The target is a DUF1292 domain-containing protein from a Bacillota bacterium. Its site combines an acidic loop leading into a short strand with a helical face of hydrophobic and charged side chains.

Target sequence: MGENKTIKIFDENGVEKEVEVIAYFTLAMNNKDYLIYTENKTDANGNVEVYTSEVAHRDDNTTELLGVDDDNVWAEIKKVMIEIAKDGE

The binder is a nanobody that starts as: QVQLVESGGGLVQAGGSLRLSCTASGYISDLESMAWYRQAPGKERELVAAILSGNIVMYADSVKGRFTISRDNTKNTVSLQMDSLKPEDTAVYYCNALIKSDTTGEDEDFWGQGTQVTVSS

Co-folded model of the target and the binder:
């Protein structure tokens, strides 16, 4: 949350990359875990790009990142990120 | 009353590009985000990209690396640059604004009428 924590993930081409965790939380509406993370890239306008994945916990204690495709879930994740931005002053 | 006006949709070949634009007008108290959503026939509406306060942008995985959302800091205008378009991107694209009321503190979504994007193979 206020500490720099990084994890390694794999992109769609299987290339490993290290990302900074912004938030990891469970949504009450579906009891699933979500990760908001950044590669610390900015666009030409200086906007910081953040990404969100559902975190699926597997039986072998590994995790898998899945896409978010539910509009209601996205609305809640946006609200989480908005509140994080406000708390970060 | 808040109004959102979209433009820039159309027909394009796969691999092509389009740029959508949306301007919010009216009384806007606390604009928390502007976003683009899309809805293909027979499917649920889905988020494409959002731009939040604090210069933070969020993208759906399906458009990562291909779409870029931006906001004009002097206006309440958001744009979506769509590159490397695929037939799967065909949908009605809706502009969205999330505004917190300064009297109730509740968030309210405002939506444009939508603009059609069609990507032919």
């Amino acid at each position: 949350m206020g500490e720099n924590k990084t994890i390694k993930i794999f992109d769609e081409n299987g290339v490993e990359k290290e990302v900074e965790v912004i938030a990891y939380f469970t949504l009450a509406m579906n009891n699933k875990d979500y990760l908001i993370y950044t590669e610390n890239k900015t666009d030409a306008n200086g906007n910081v790009e953040v990404y969100t994945s559902e975190v699926a916990h597997r039986d072998d204690n590994t995790t898998e990142l899945l896409g978010v495709d539910d509009d209601n879930v996205w609305a809640e994740i946006k609200k989480v990120m908005i509140e994080i931005a406000k708390d970060g002053e | 009353q808040v109004q959102l006006v979209e433009s820039g949709g159309g027909l394009v070949q796969a691999g092509g590009s389009l740029r959508l634009s949306c301007t919010a007008s009216g009384y806007i108290s606390d604009l928390e985000s502007m976003a683009w959503y899309r809805q293909a026939p027979g499917k649920e509406r889905e988020l494409v990209a959002a731009i939040l306060s604090g210069n933070i942008v969020m993208y759906a995985d399906s458009v990562k690396g291909r779409f870029t959302i931006s906001r004009d800091n002097t206006k309440n205008t958001v744009s979506l640059q769509m590159d490397s378009l695929k037939p799967e991107d065909t949908a009605v694209y809706y502009c969205n604004a999330l505004i917190k009321s300064d009297t109730t503190g509740e968030d309210e979504d405002f939506w444009g009428q939508g603009t059609q994007v069609t990507v032919s193979s």

Every structure and outcome here comes from a model's prediction rather than an experiment. Numbering is sequential along each chain, with no antibody scheme. Each mutant makes swaps in the working design, the best binder so far.

At the start, the binder's CDR2 pairs with the backbone of target Val48 and Val50 and covers Met81 and Ile82, while its framework reaches target Asp71, Trp74 and Lys78.

## Mutant 1

Binder Tyr59 rests on target Glu49 and Tyr51, and binder Asn96 grazes Lys78. What is the call on Y59W/N96D: keep, cut or indifferent?

Result: Keep; predicted binding improves, and this becomes the working design. Trp59 retains both neighbours and hydrogen-bonds to target Glu49 and the Val50 backbone, while Asp96 forms a salt bridge with Lys78. Pairing that lysine's charge plausibly helps, though either swap could be responsible.

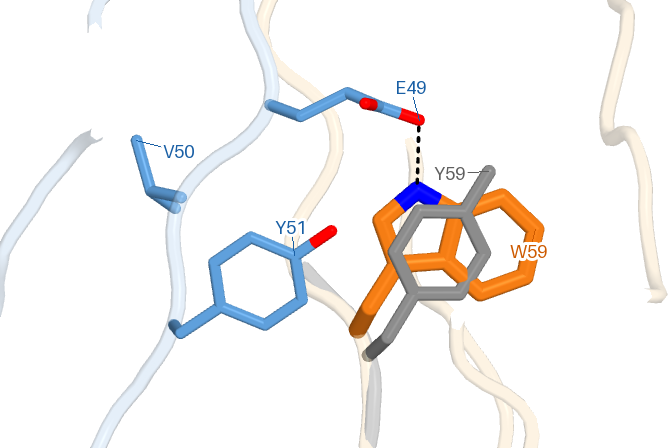
Y59W beside target Glu49, Val50 and Tyr51, with the old side chain gray, the new one orange and target residues blue. Dashes in these pictures mark polar contacts in a single prediction; the discussion ignores those that don't recur across predictions.

## Mutant 2

Binder Ser33 brushes target Lys78 and Ile82, Asn55 shares a backbone hydrogen bond with Val48, and Met58 lies against Val50, Lys78 and Met81. Would you expect S33Q/N55S/M58Q to destabilise the complex?

Result: Yes, it is likely much less stable, and no reliable pose emerges. Polar glutamine may suit Met58's greasy surroundings poorly, but the other swaps could contribute.

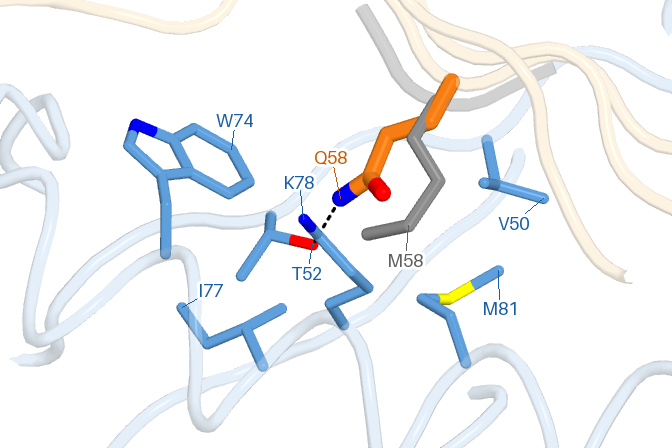
M58Q among target Val50, Trp74, Lys78 and Met81.

## Mutant 3

Binder Ile51 just reaches target Asn47, Ile56 covers Val50, Met81 and Ala85, and Asp109 pairs with Lys78. Should I51L/I56L/D109E be considered a downgrade?

Result: Yes, a predicted downgrade. Leu51 changes little, but Leu56 trades its hydrophobic partners for target Val48, and Glu109 loses the salt bridge. These swaps preserve chemistry, so shape and reach probably matter.

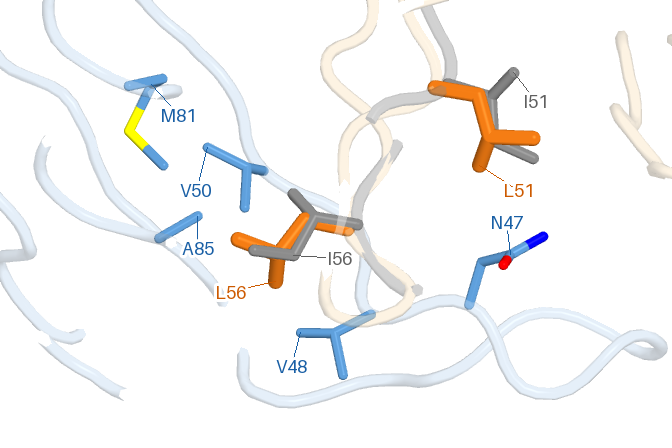
I56L and I51L near target Asn47, Val48, Val50 and Met81.

## Mutant 4

Binder Asn55 bonds to the backbone of target Val48, and Ile56 spans Val50, Met81 and Ala85. Can N55F/I56V be made without losing binding?

Result: No, binding is expected to drop. Phe55 keeps the backbone bond, but Val56 holds only target Val50. Valine is one carbon smaller and may fall short of the helix, although phenylalanine could carry its own cost.

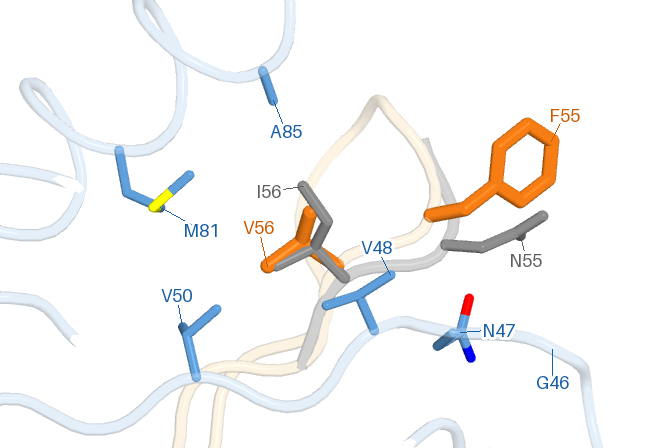
I56V and N55F near target Val48, Val50, Met81 and Ala85.

## Mutant 5

Binder Ser33 sits at the edge of target Lys78 and Ile82, and Asp96 pairs with that lysine. Is S33A/D96Y predicted to improve on the working design?

Result: No, it is a large step backward, with no dependable pose. Replacing the lysine's charged partner with a bulky neutral ring is a plausible cause, though it is not tested alone.

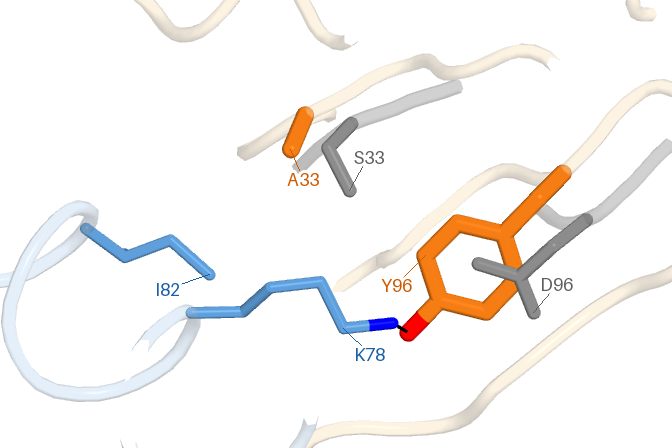
D96Y and S33A beside target Lys78 and Ile82.

## Mutant 6

Binder Asn55 meets target Val48 backbone to backbone. In which direction does N55I push binding?

Result: Sharply downward, in the prediction. The backbone bond survives and binder Met58 slips off target Lys78, which hardly explains so large a loss. Isoleucine, branched close to the backbone, may strain a CDR2 turn that asparagine accommodates easily.

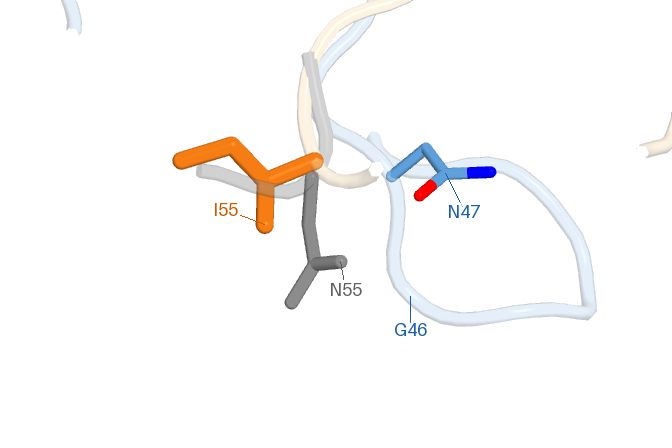
N55I next to target Gly46 and Asn47.

## Mutant 7

Binder Met58 nestles against target Val50, Lys78 and Met81, while Asp96 offsets the lysine's charge. Keep, cut or indifferent on M58S/D96E?

Result: Cut; modelled binding worsens greatly, and the binder cannot be placed with confidence. Serine probably leaves hydrophobic surface uncovered, and the longer glutamate may misplace its charge.

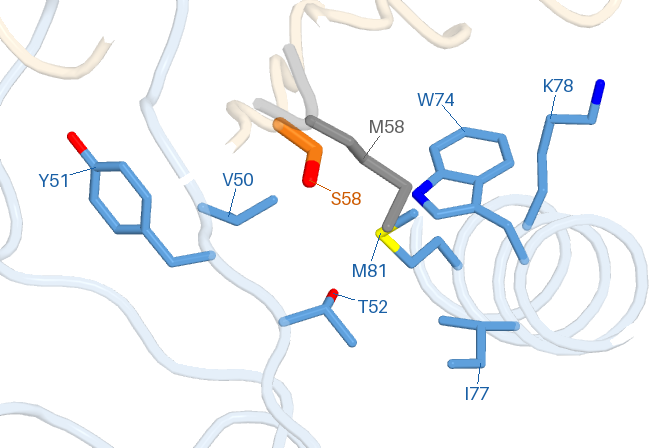
M58S among target Val50, Trp74, Ile77 and Met81.

## Mutant 8

Binder Glu32 leans on target Ile82 and forms a salt bridge with Lys86, Ala35 grazes Lys78, and Ser53 has no lasting contact. Would you expect E32G/A35G/S53Q to destabilise the complex?

Result: No, it is predicted to be stabilised, and all three swaps carry forward. Gly32 only brushes target Ile82, Gly35 has no steady partner, and Gln53 skims Ile82, Ala85 and Lys86. Binder Tyr37 and Met58 now meet target Trp74, Met58 leaves Lys78, and Leu98 gains Lys79. Smaller side chains may let the helix settle better, outweighing the lost salt bridge, but no single swap can be credited.

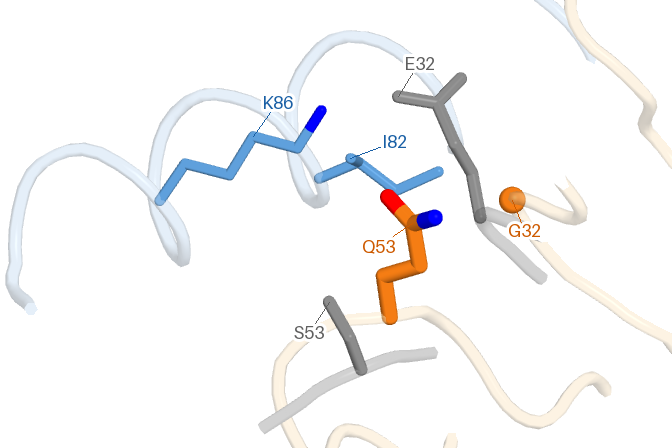
E32G and S53Q beside target Ile82 and Lys86.

## Mutant 9

Binder Gln53 skims the target helix, Met58 contacts target Val50, Trp74, Ile77 and Met81, and Trp59 engages Glu49, Val50 and Tyr51. Is Q53S/M58N/W59Y a downgrade from the working design?

Result: Yes, a computed downgrade. Ser53 stays peripheral, Tyr59 contacts target Asp43 and Glu49, and Asn58 retains only Trp74. Binder Ile56 also loses target Met81, so thinner hydrophobic packing is the likely cost.

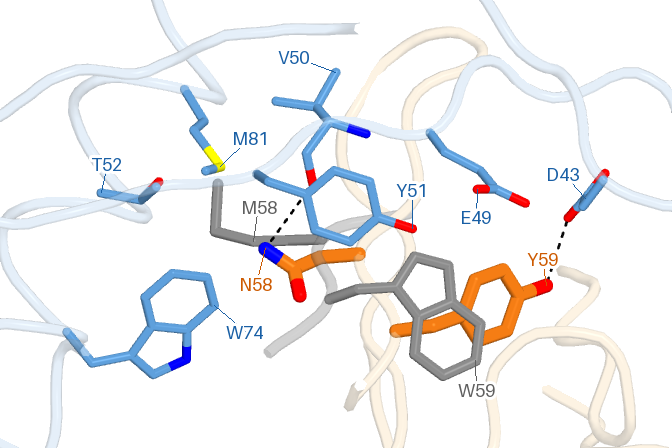
M58N and W59Y near target Asp43, Glu49, Trp74 and Met81.

## Mutant 10

In CDR3, binder Leu98 and Asp107 both lie against target Lys79. Can L98Y/D107N be made without sacrificing binding?

Result: No, predicted binding falls. Tyr98 contacts target Ala75, Lys78 and Ile82 and hydrogen-bonds to the Ala75 backbone, while Asn107 scarcely reaches Lys79. Binder Ile56 loses target Met81, and Met58 loses Ile77. The ring's gains may not repay looser CDR2 packing and the removal of an acid beside a lysine.

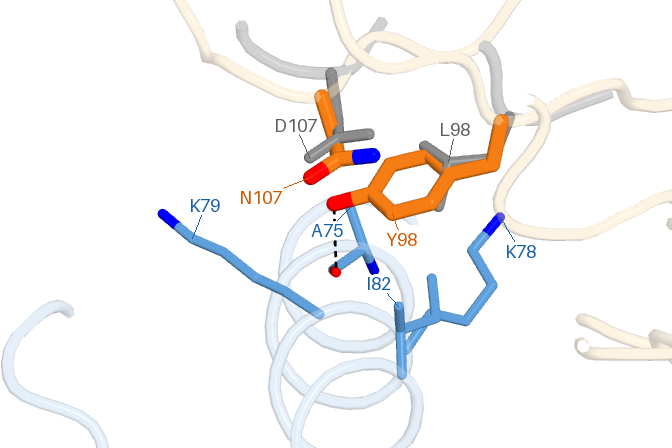
L98Y and D107N beside target Ala75, Lys78, Lys79 and Ile82.

## Mutant 11

Binder Gln53 borders the target helix, Val57 touches target Asn47 and pairs with the Val48 and Val50 backbone, and Met58 sits among Val50, Trp74, Ile77 and Met81. Is Q53W/V57T/M58F predicted to be an improvement?

Result: No, it is a major step backward, without a trustworthy pose. The two rigid aromatic side chains may crowd the interface, but there are no contacts to confirm this.

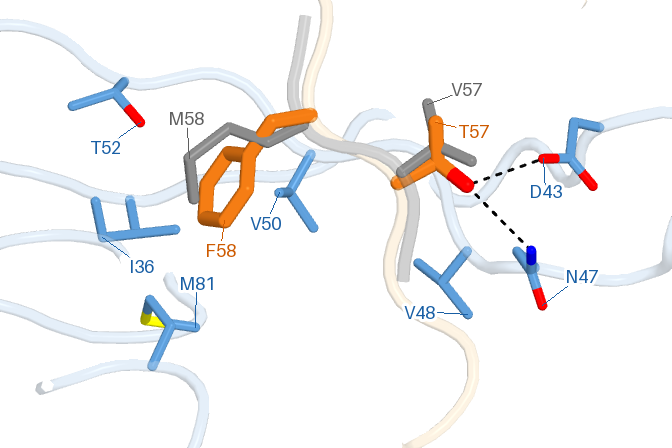
M58F and V57T near target Asn47, Val48, Val50 and Met81.

## Mutant 12

Target Lys78 has a glancing contact with binder Ser33 and a salt bridge with binder Asp96. Which way does S33Y/D96Y push binding?

Result: Steeply downward, by prediction, and the pose is unresolved. Both mutants carrying D96Y fare badly, suggesting that the acid matters, although both also alter binder Ser33.

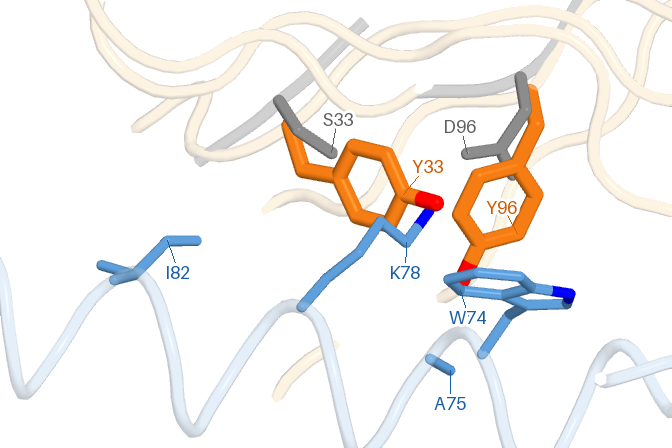
S33Y and D96Y laid onto the earlier design's pose, near target Trp74, Ala75, Lys78 and Ile82.

## Mutant 13

Binder Leu52 covers target Met81 and Ile82. What is the call on L52I: keep, cut or indifferent?

Result: Indifferent; predicted binding is about flat, so Leu52 stays. Ile52 holds both partners and adds target Lys78. Elsewhere, gains and losses seem to cancel: binder Gln53 gains target Lys86 and Leu98 gains Ile82, while Met58 trades Trp74 and Ile77 for Lys78 and Asp109 loses its salt bridge.

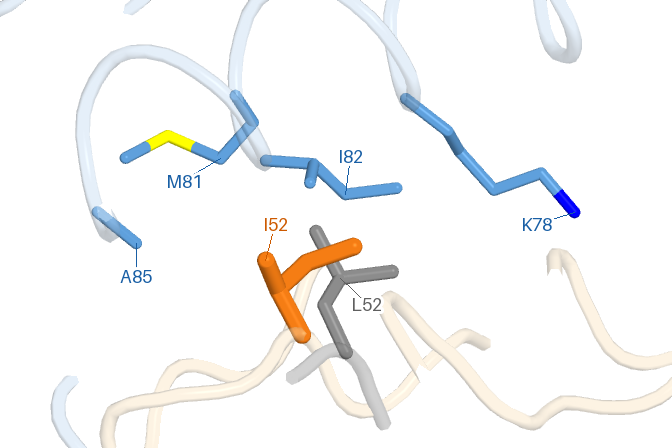
L52I against target Lys78, Met81, Ile82 and Ala85.

## Mutant 14

Binder Leu52 rests on target Met81 and Ile82, and Asn55 bonds to the Val48 backbone. Would you expect L52R/N55S to destabilise the complex?

Result: Yes, it is likely destabilised severely, and no convincing pose is found. Arginine would put a charge on hydrophobic surface, and serine may also unsettle the CDR2 turn.

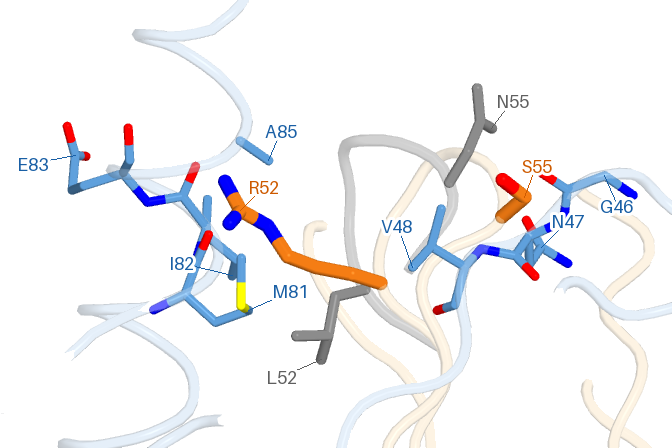
L52R and N55S laid onto the earlier design's pose, near target Val48, Met81 and Ile82.

## Mutant 15

Binder Trp59 lies on target Glu49 and Tyr51, hydrogen-bonding to Glu49 and the Val50 backbone. Should W59Y count as a downgrade?

Result: No, it is a predicted upgrade and becomes the working design. Tyr59 contacts target Glu49 and hydrogen-bonds to Asp43. Binder Val57 gains both acids as neighbours and Lys64 bonds to target Tyr51, although Met58 loses Ile77 and Asp109 its salt bridge. Tyrosine's hydroxyl seems to suit the acidic loop. This hints that N96D drives the gain in mutant 1, and points to Q53S/M58N for the loss in mutant 9.

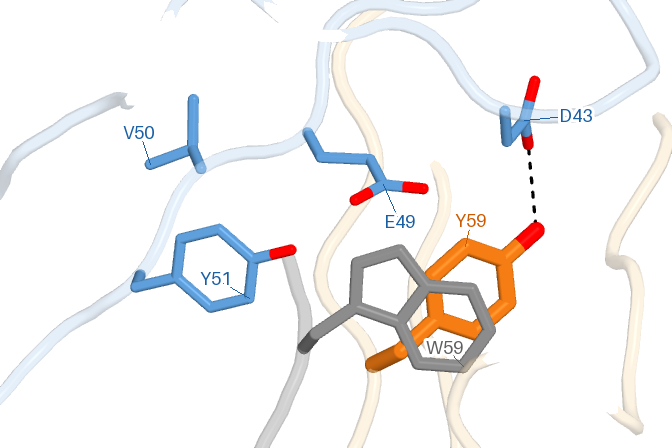
W59Y beside target Asp43, Glu49, Val50 and Tyr51.

## Mutant 16

Binder Val57 lines target Asp43 and Asn47 through Val50, Met58 touches Trp74 and Met81, and Asp96 pairs with Lys78. Can V57T/M58N/D96N be made with binding intact?

Result: No, binding is expected to drop heavily, and the binder's placement is uncertain. Making two hydrophobic side chains polar while neutralising the acid probably weakens several anchors at once.

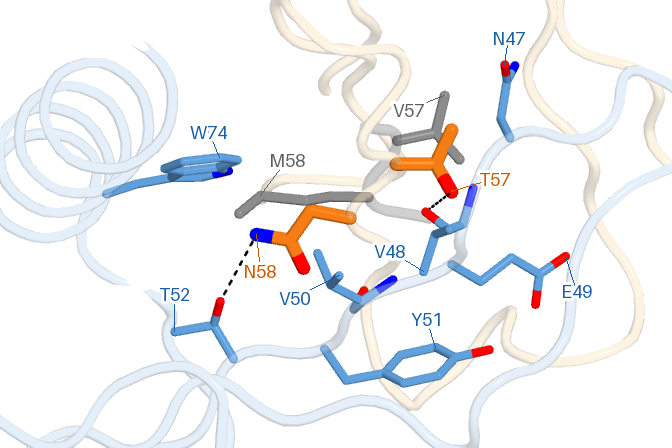
V57T and M58N near target Asn47, Glu49, Val50 and Trp74.

## Mutant 17

Binder Leu52 shields target Met81 and Ile82, while Val57 contacts Asp43, Asn47 and Glu49 and pairs with the Val48 and Val50 backbone. Is L52G/V57T predicted to beat the working design?

Result: No, it falls far behind. Gly52 makes no lasting contact. Thr57 keeps the backbone pairing and adds a hydrogen bond to target Val48, but leaves Asp43 and Glu49. That bond probably cannot offset the lost packing.

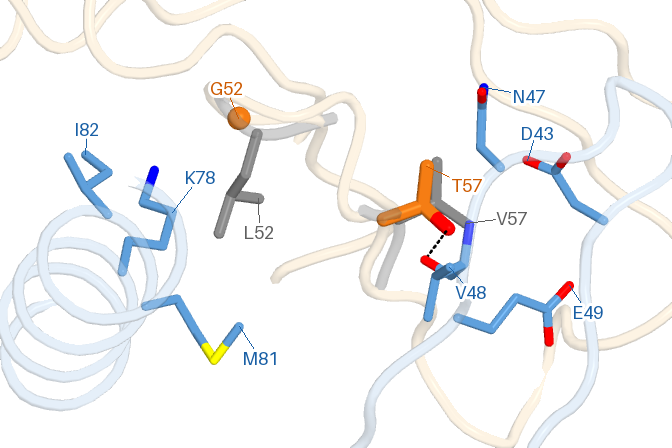
V57T and L52G near target Asp43, Val48, Met81 and Ile82.

## What the target wants

The best design is mutant 15, which carries E32G/A35G/S53Q/N96D and is predicted to bind far better than the start.

Its sequence is: QVQLVESGGGLVQAGGSLRLSCTASGYISDLGSMGWYRQAPGKERELVAAILQGNIVMYADSVKGRFTISRDNTKNTVSLQMDSLKPEDTAVYYCDALIKSDTTGEDEDFWGQGTQVTVSS

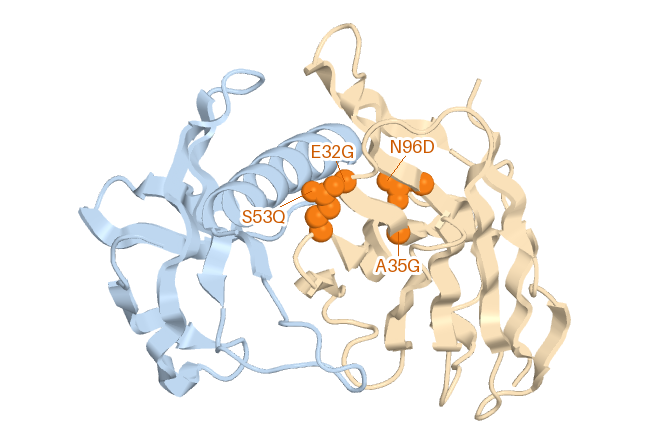
The final complex, with the target pale blue, the binder pale orange and side chains that differ from the start as orange spheres.

The predictions favor a CDR2 that pairs with the backbone of target Val48 and Val50 and lays hydrophobic side chains around Met81. On the binder, that means leucine or isoleucine at 52, isoleucine at 56 and flexible methionine at 58, with Asn55, Val57 and Tyr59 along the acidic loop.

They also favor acids facing the target's lysines: binder Asp96 at Lys78, Asp107 at Lys79 and Asp30 at Lys86. Binder Gly32, Gly35 and Gln53 help as a set. Framework Tyr37, Arg45, Leu47 and Lys64 support the interface, though no swap tests them.

The modelled outcomes argue against shrinking the hydrophobic anchors or making them polar, against isoleucine at 55, and against replacing Asp96. Combinations that put aromatic rings at 58, 96 or 98 also lose. Most of these warnings rest on grouped swaps, so they are firmer as a pattern than for any one residue.